The target is the transcription regulator PadR N-terminal domain-containing protein.

Target sequence: MHDLTGFQRDVLYAIAGHDEPHGLAIKDELENYYETEILAGRLYPNLDTLVDKGLVEKGTVDRRTNSYSLTRRGRRETEARREWEQQYVGELLVDS

Starting minibinder sequence: GPGLFETDDFGDEEIAEVAKSAGKLEPSDVDMNDPSVRRFFDRMKELQPEKYKELEKRLKAKQQ

Folding the sequences together gives this model.
């Protein structure tokens, strides 16, 4: 997780929040969060990096569309990062 | 499709969307030192060589 860019971590969270999303669903989720356009040329090569790192698994839906899911390692590392974050910001949100 | 191999693991529509966004990409959006990123753009070069050449020139000029 620490060897990822912030964008790559955001991609992992977007995948975790859905049930095997295709790339356009991931893009739409990130655009909603970022409130700006997410370029396909930024997203898809970074998805391939996450696959090669063993954090994401690519599935073929049909035709020319892929689905994406977290691997067992990807889920474990994302959960560990979430727990680490909650240690610092979880009480901040509650106190508000 | 009729091919038995999925040699690129990338959907043709994914590559087309990347090519359409190529004119907006900045060096911070892509890490050309990452082998996975290079493999993706090698596939784009194969399918849309003119768009790839424009992208490569643009990114190299902005990095140096």
């Amino acid at each position: 997780m620490h060897d990822l860019t912030g964008f790559q971590r955001d991609v992992l969270y977007a995948i975790a929040g859905h049930d095997e999303p295709h790339g356009l669903a991931i893009k739409d989720e990130l655009e909603n969060y970022y409130e700006t356009e997410i370029l396909a040329g930024r997203l898809y090569p970074n998805l391939d990096t996450l696959v090669d790192k063993g954090l994401v698994e690519k599935g073929t839906v049909d035709r020319r569309t892929n689905s994406y899911s977290l691997t067992r390692r990807g889920r474990r590392e994302t959960e560990a990062r979430r727990e680490w974050e909650q240690q610092y910001v979880g009480e901040l949100l509650v106190d508000s | 499709g009729p091919g038995l191999f999925e040699t690129d693991d990338f959907g043709d529509e994914e590559i087309a969307e990347v090519a359409k966004s190529a004119g907006k990409l900045e060096p911070s959006d892509v890490d050309m030192n990452d082998p996975s990123v290079r493999r993706f753009f090698d596939r784009m070069k194969e399918l849309q060589p003119e768009k790839y050449k424009e992208l490569e020139k643009r990114l190299k000029a902005k990095q140096q």

Every structure and every shift in binding we discuss is a computational prediction, unconfirmed by measurement.

## Trial 1: V18A and L25D

We begin with two binder substitutions, V18A and L25D, which together score below the starting design, our template. In helix 1, V18 rests against the target's A40, G41 and Y44, whereas alanine reaches only A40. The loop residue L25 covers target L39 and G41, while aspartate finds no lasting partner. Binder S21 and K24 also lose their hold on L39. This patch probably prefers nonpolar cover, though we cannot divide the blame between the substitutions.

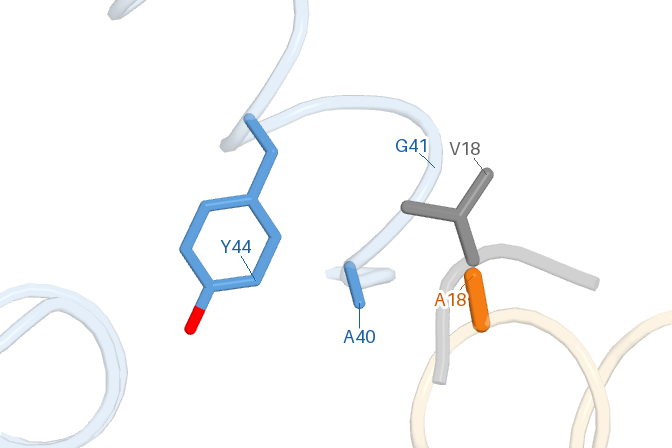
V18A beside target A40, G41 and Y44, with the old side chain in gray, the new one in orange and the target's residues in blue. Throughout, dashed lines are the polar contacts of just the one model drawn; the discussion ignores those that don't recur across predictions.

## Trial 2: E14K

Reversing a charge in helix 1 with E14K is predicted to be neutral. The glutamate lies against target Y44 and hydrogen-bonds to N66 and Y68; lysine keeps only the Y44 contact. Those bonds may add little net benefit, since water can also satisfy polar groups. The template keeps E14.

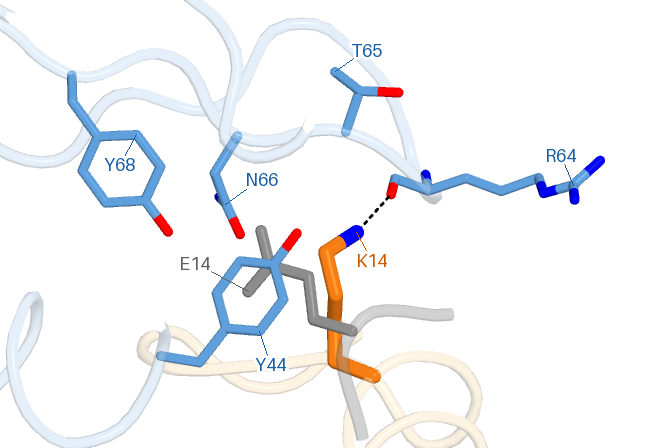
E14K among target Y44, R64, T65, N66 and Y68.

## Trial 3: S21D

Further along helix 1, S21D is predicted to strengthen binding greatly. Serine touches target L39 and hydrogen-bonds to the backbone of G41. Aspartate sits against both L39 and A40, and bonds to the backbone of A40 instead. A carboxylate is a good acceptor for backbone amides, which may outweigh the like charge of target E37 nearby. This design becomes the template.

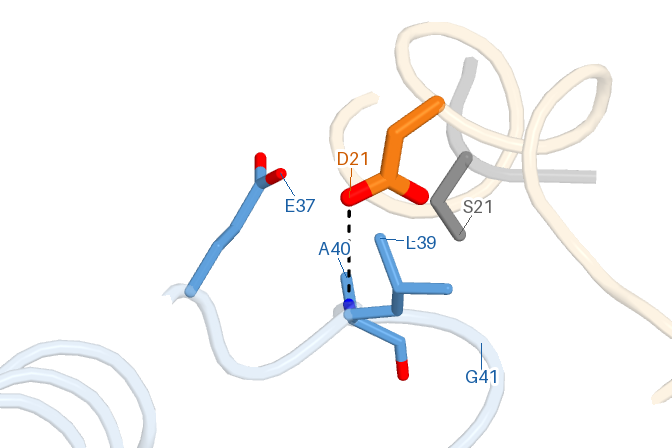
S21D with target E37, L39, A40 and G41.

## Trial 4: D21E and F40Y

Now we pair D21E with F40Y in helix 2, and the result scores below the template. The longer glutamate keeps the aspartate's contacts and adds a bond to the target's G41 backbone. Tyrosine, like phenylalanine, leans on target Y44 and P45. The contacts do not explain the decline, and neither substitution is kept.

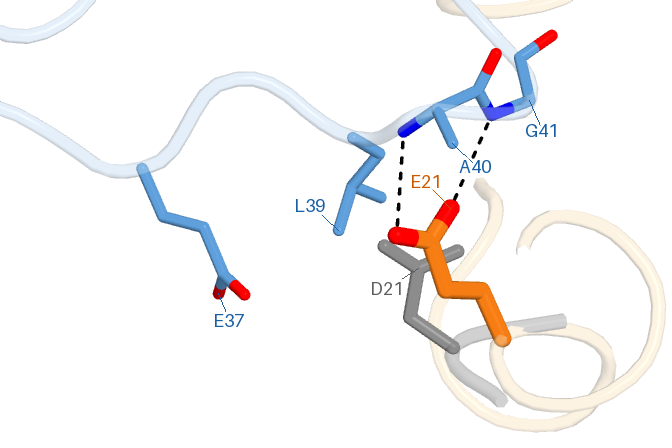
D21E next to target E37, L39, A40 and G41.

## Trial 5: D34E

D34E, in the loop before helix 2, is predicted to be strongly deleterious. Aspartate hydrogen-bonds to target T49, but glutamate only grazes it. Meanwhile, binder S36 gains a bond to T49 and loses one to target D52. The charge is unchanged, so the extra methylene plausibly upsets the local geometry. We stay with D34.

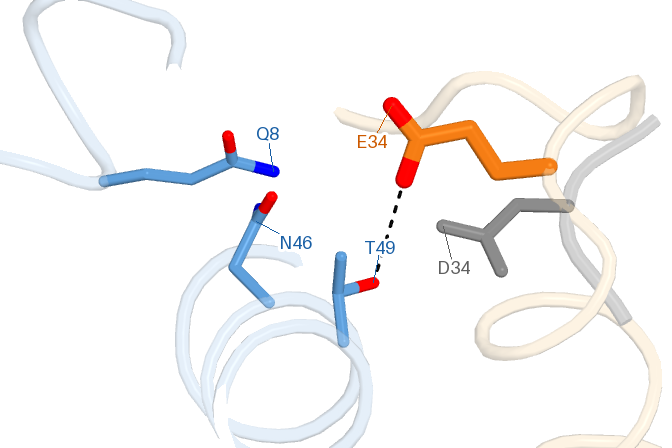
D34E with target Q8, N46 and T49.

## Trial 6: E13D

Shortening an acid in helix 1 with E13D scores far below the template. Both residues bond backbone to backbone with target R64, but aspartate lies against R64 and lacks glutamate's hydrogen bond to T65. Notice that binder D21 also loses its bond to the target's A40 backbone, so the cost may come from a change in how the helix sits. E13 stays.

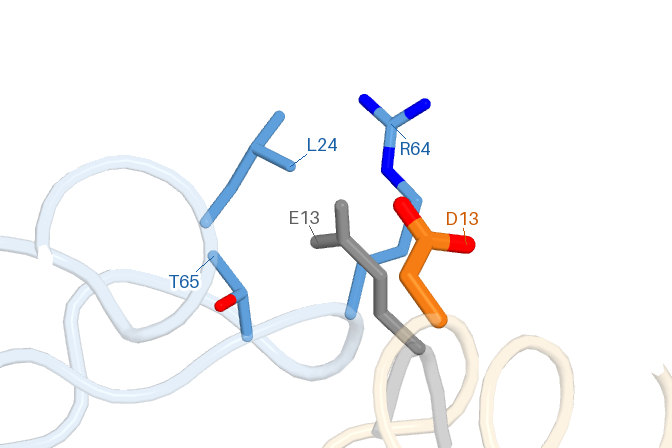
E13D alongside target L24, R64 and T65.

## Trial 7: E17N and F40M

The combination of E17N and F40M is predicted to be beneficial. Position 17, in helix 1, only brushes target L24, A40 and Y44 with either side chain. In helix 2, methionine keeps phenylalanine's contact with target P45 and trades Y44 for G41, while binder F10 settles against Y44. A flexible side chain may fit this surface better, but neither substitution is tested alone.

Binder D34 loses its bond to target T49 here, which suggests that this bond alone does not explain trial 5. Both substitutions join S21D in the template.

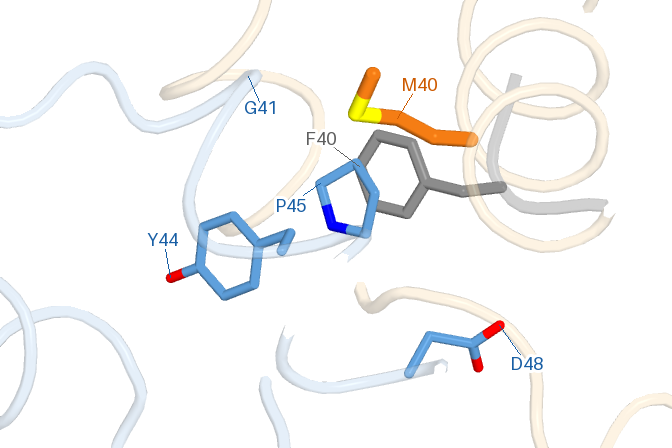
F40M with target G41, Y44, P45 and D48.

## Trial 8: F10Y

Adding a hydroxyl through F10Y is predicted to weaken binding. From the loop before helix 1, phenylalanine contacts target Y44 and D48. Tyrosine stays on Y44 and hydrogen-bonds to its backbone, but leaves D48. Perhaps the new bond does not repay the cost of stripping water from the hydroxyl and repositioning the ring. We keep F10.

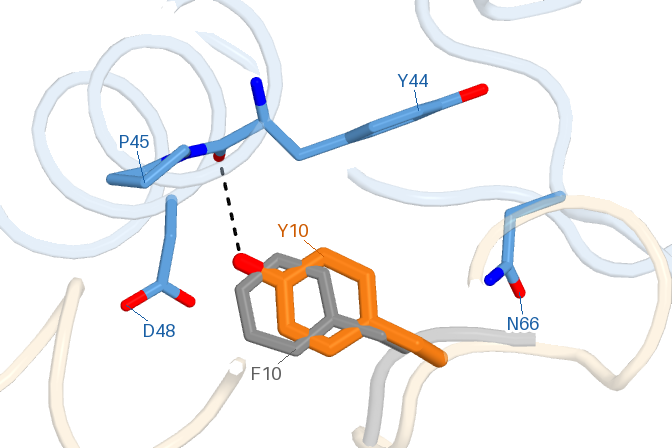
F10Y near target Y44, P45, D48 and N66.

## Trial 9: F5Y and K57A

With F5Y and K57A together, the design scores level with the template. Position 5 lies in the binder's opening loop and position 57 in helix 3, and neither holds a stable contact with the target before or after. The template is unchanged.

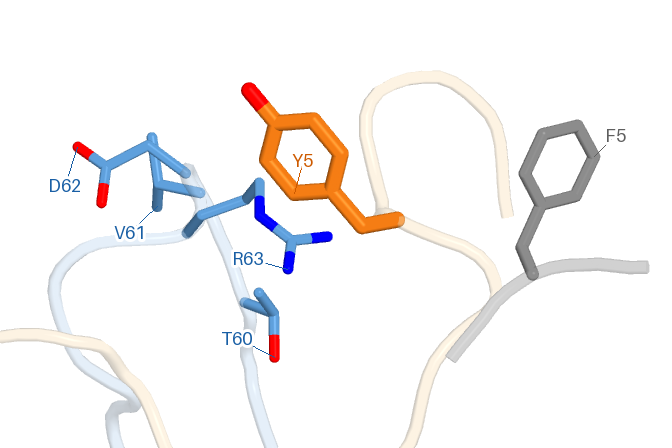
F5Y with target T60, V61, D62 and R63, the old binder superimposed on the new pose.

## Trial 10: T7P

T7P, also in the opening loop, is predicted to be neutral. Threonine makes only glancing contact with target T60, and proline does the same with K58. Proline restricts the backbone, but this peripheral position seems to tolerate that. We retain T7.

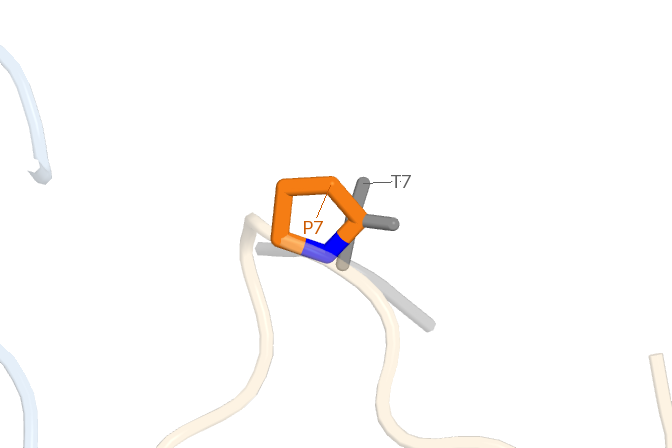
T7P, with no target residue close enough to be drawn.

## Trial 11: V18L

Back in helix 1, V18L scores below the template. Valine fits against target A40 and G41; leucine keeps A40 but exchanges G41 for Y44. Binder E14 also loses its bond to the target's N66 backbone, while gaining one with Y44. Alanine and glycine let a helix approach closely, and a larger side chain may disturb that fit. Valine stays, and trial 1 is consistent with its size suiting this spot, although the alanine there comes with a second substitution.

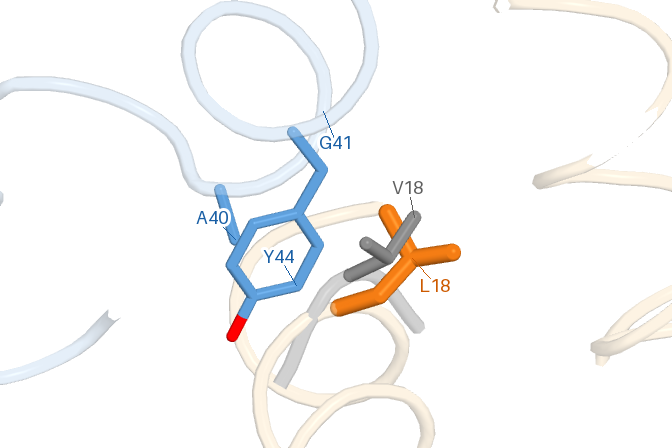
V18L against target A40, G41 and Y44.

## Trial 12: K57A

On its own, K57A is predicted to leave binding about the same. Neither lysine nor alanine engages the target from this helix 3 position, in agreement with trial 9. The substitution is not carried forward.

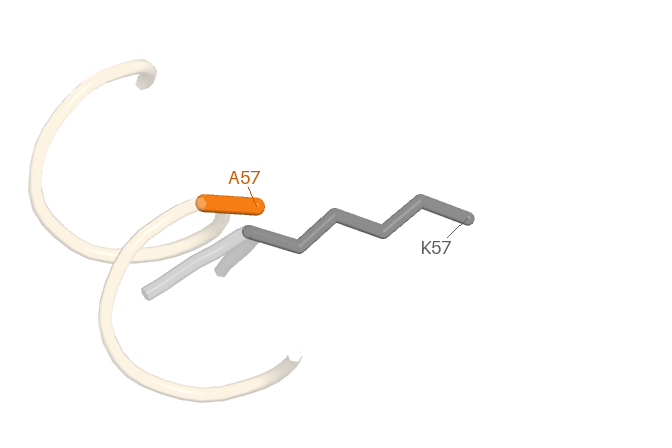
K57A, with no target residue near enough to show.

## Trial 13: F5Y

F5Y alone scores on a par with the template. Neither ring finds a steady partner on the target from this loop. With both halves of trial 9 neutral separately, we have no sign that one masks the other. F5 remains.

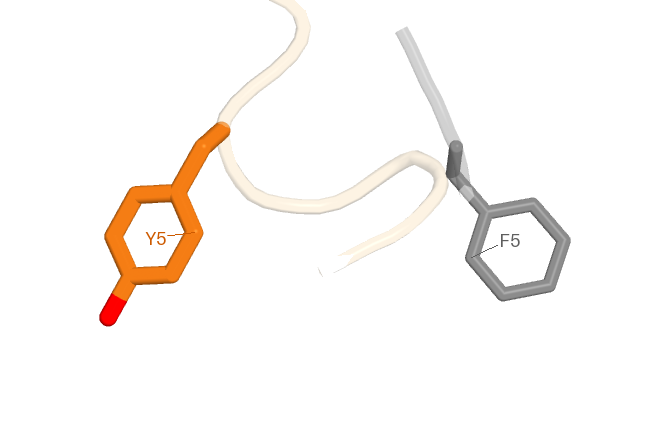
F5Y, with the old binder overlaid on the new pose and no target residue in drawing range.

## Trial 14: E13V and V18P

Two helix 1 substitutions, E13V and V18P, are together predicted to weaken binding severely. In the template, E13 lies against target R64 and bonds to its backbone, while V18 covers A40 and G41. The variant cannot be placed reliably on the target, so we have no new contacts to read. Proline lacks the amide hydrogen a helix needs, and valine favors helices less than glutamate does, so damage to helix 1 is a reasonable guess. We keep neither.

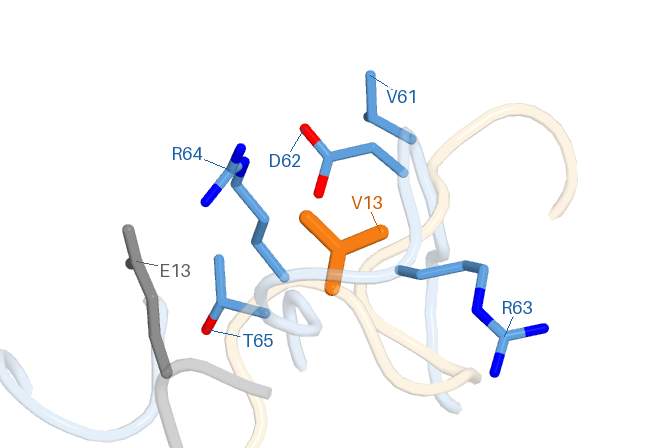
E13V near target V61, D62, R63, R64 and T65, with the variant placed on the earlier design's pose.

## Trial 15: K24R and V30M

Pairing K24R with V30M is predicted to be deleterious. In helix 1, lysine forms a salt bridge with target E37 and lies along both E37 and L39. Arginine preserves the bridge and the L39 contact but no longer packs against E37. In the following loop, valine skims target G41, while methionine makes no persistent contact. Either small loss could matter, and we cannot separate them. The template stands.

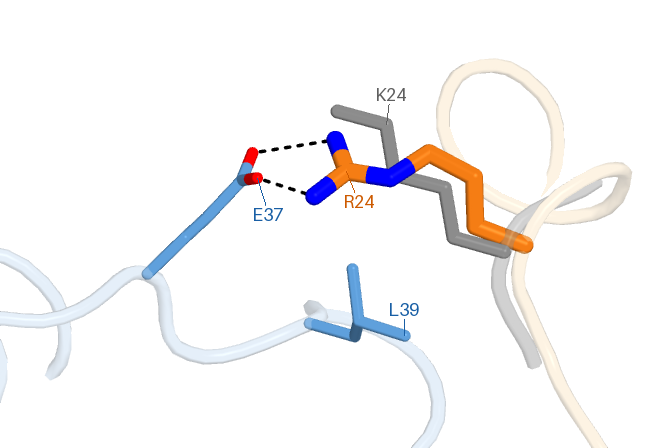
K24R with target E37 and L39.

## Trial 16: D12E

D12E, early in helix 1, is predicted to be neutral. Both acids bond through their own backbone to the backbones of target R63 and R64, which probably explains why side-chain length matters little. We keep D12.

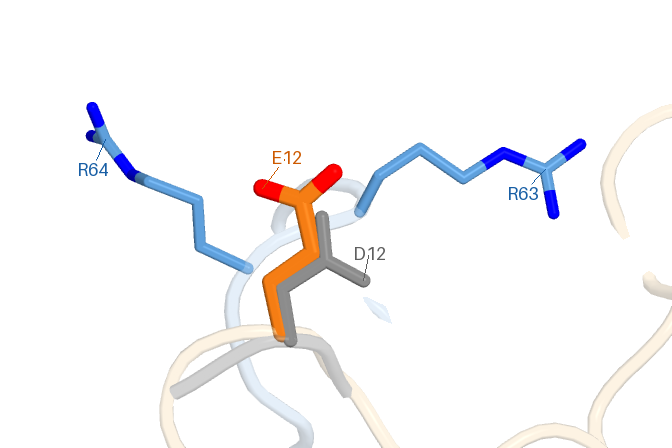
D12E beside target R63 and R64.

## What the predictions favor

The best design is the template from trial 7, carrying E17N, S21D and F40M, and it scores far above the start.

Its sequence is: GPGLFETDDFGDEEIANVAKDAGKLEPSDVDMNDPSVRRMFDRMKELQPEKYKELEKRLKAKQQ

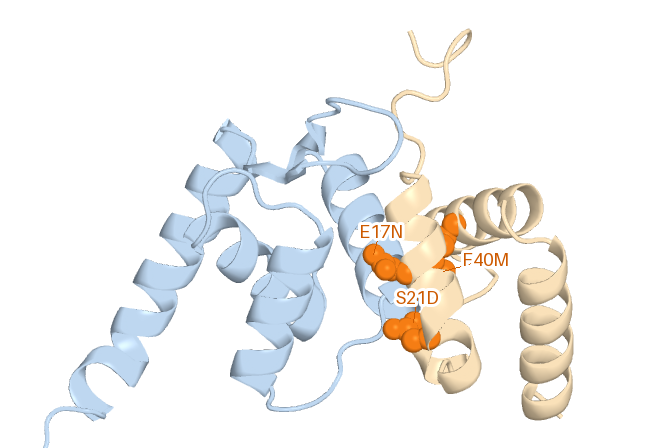
The whole final complex, with the target in pale blue, the binder in pale orange and the side chains changed by E17N, S21D and F40M as orange spheres.

So what does this target want from a binder? Around its L39, A40 and G41, the predictions favor a short hydrogen-bond acceptor with nonpolar neighbors. Binder D21 gives the clearest single gain, flanked by a compact V18, a hydrophobic L25 and K24, which pairs with target E37.

Around target Y44 and P45, the models favor nonpolar side chains: binder F10, V37 and M40, the last supported only in company with N17. Beside them, binder S36 bonds to target D48 and T49, and binder R39 bridges to D48 and D52, although positions 36, 37 and 39 are never varied. Binder D12 and E13 hold the target's R63 and R64 loop through backbone bonds.

Acid length matters at particular sites, with glutamate preferred at binder position 13 and aspartate at 34. Positions 5, 7, 12, 14 and 57 tolerate the substitutions tried, without gain. The predictions argue against a hydroxyl on the ring at 10 and leucine at 18 and, on the evidence of paired substitutions, against stripping nonpolar cover from 18 and 25 or putting proline inside helix 1.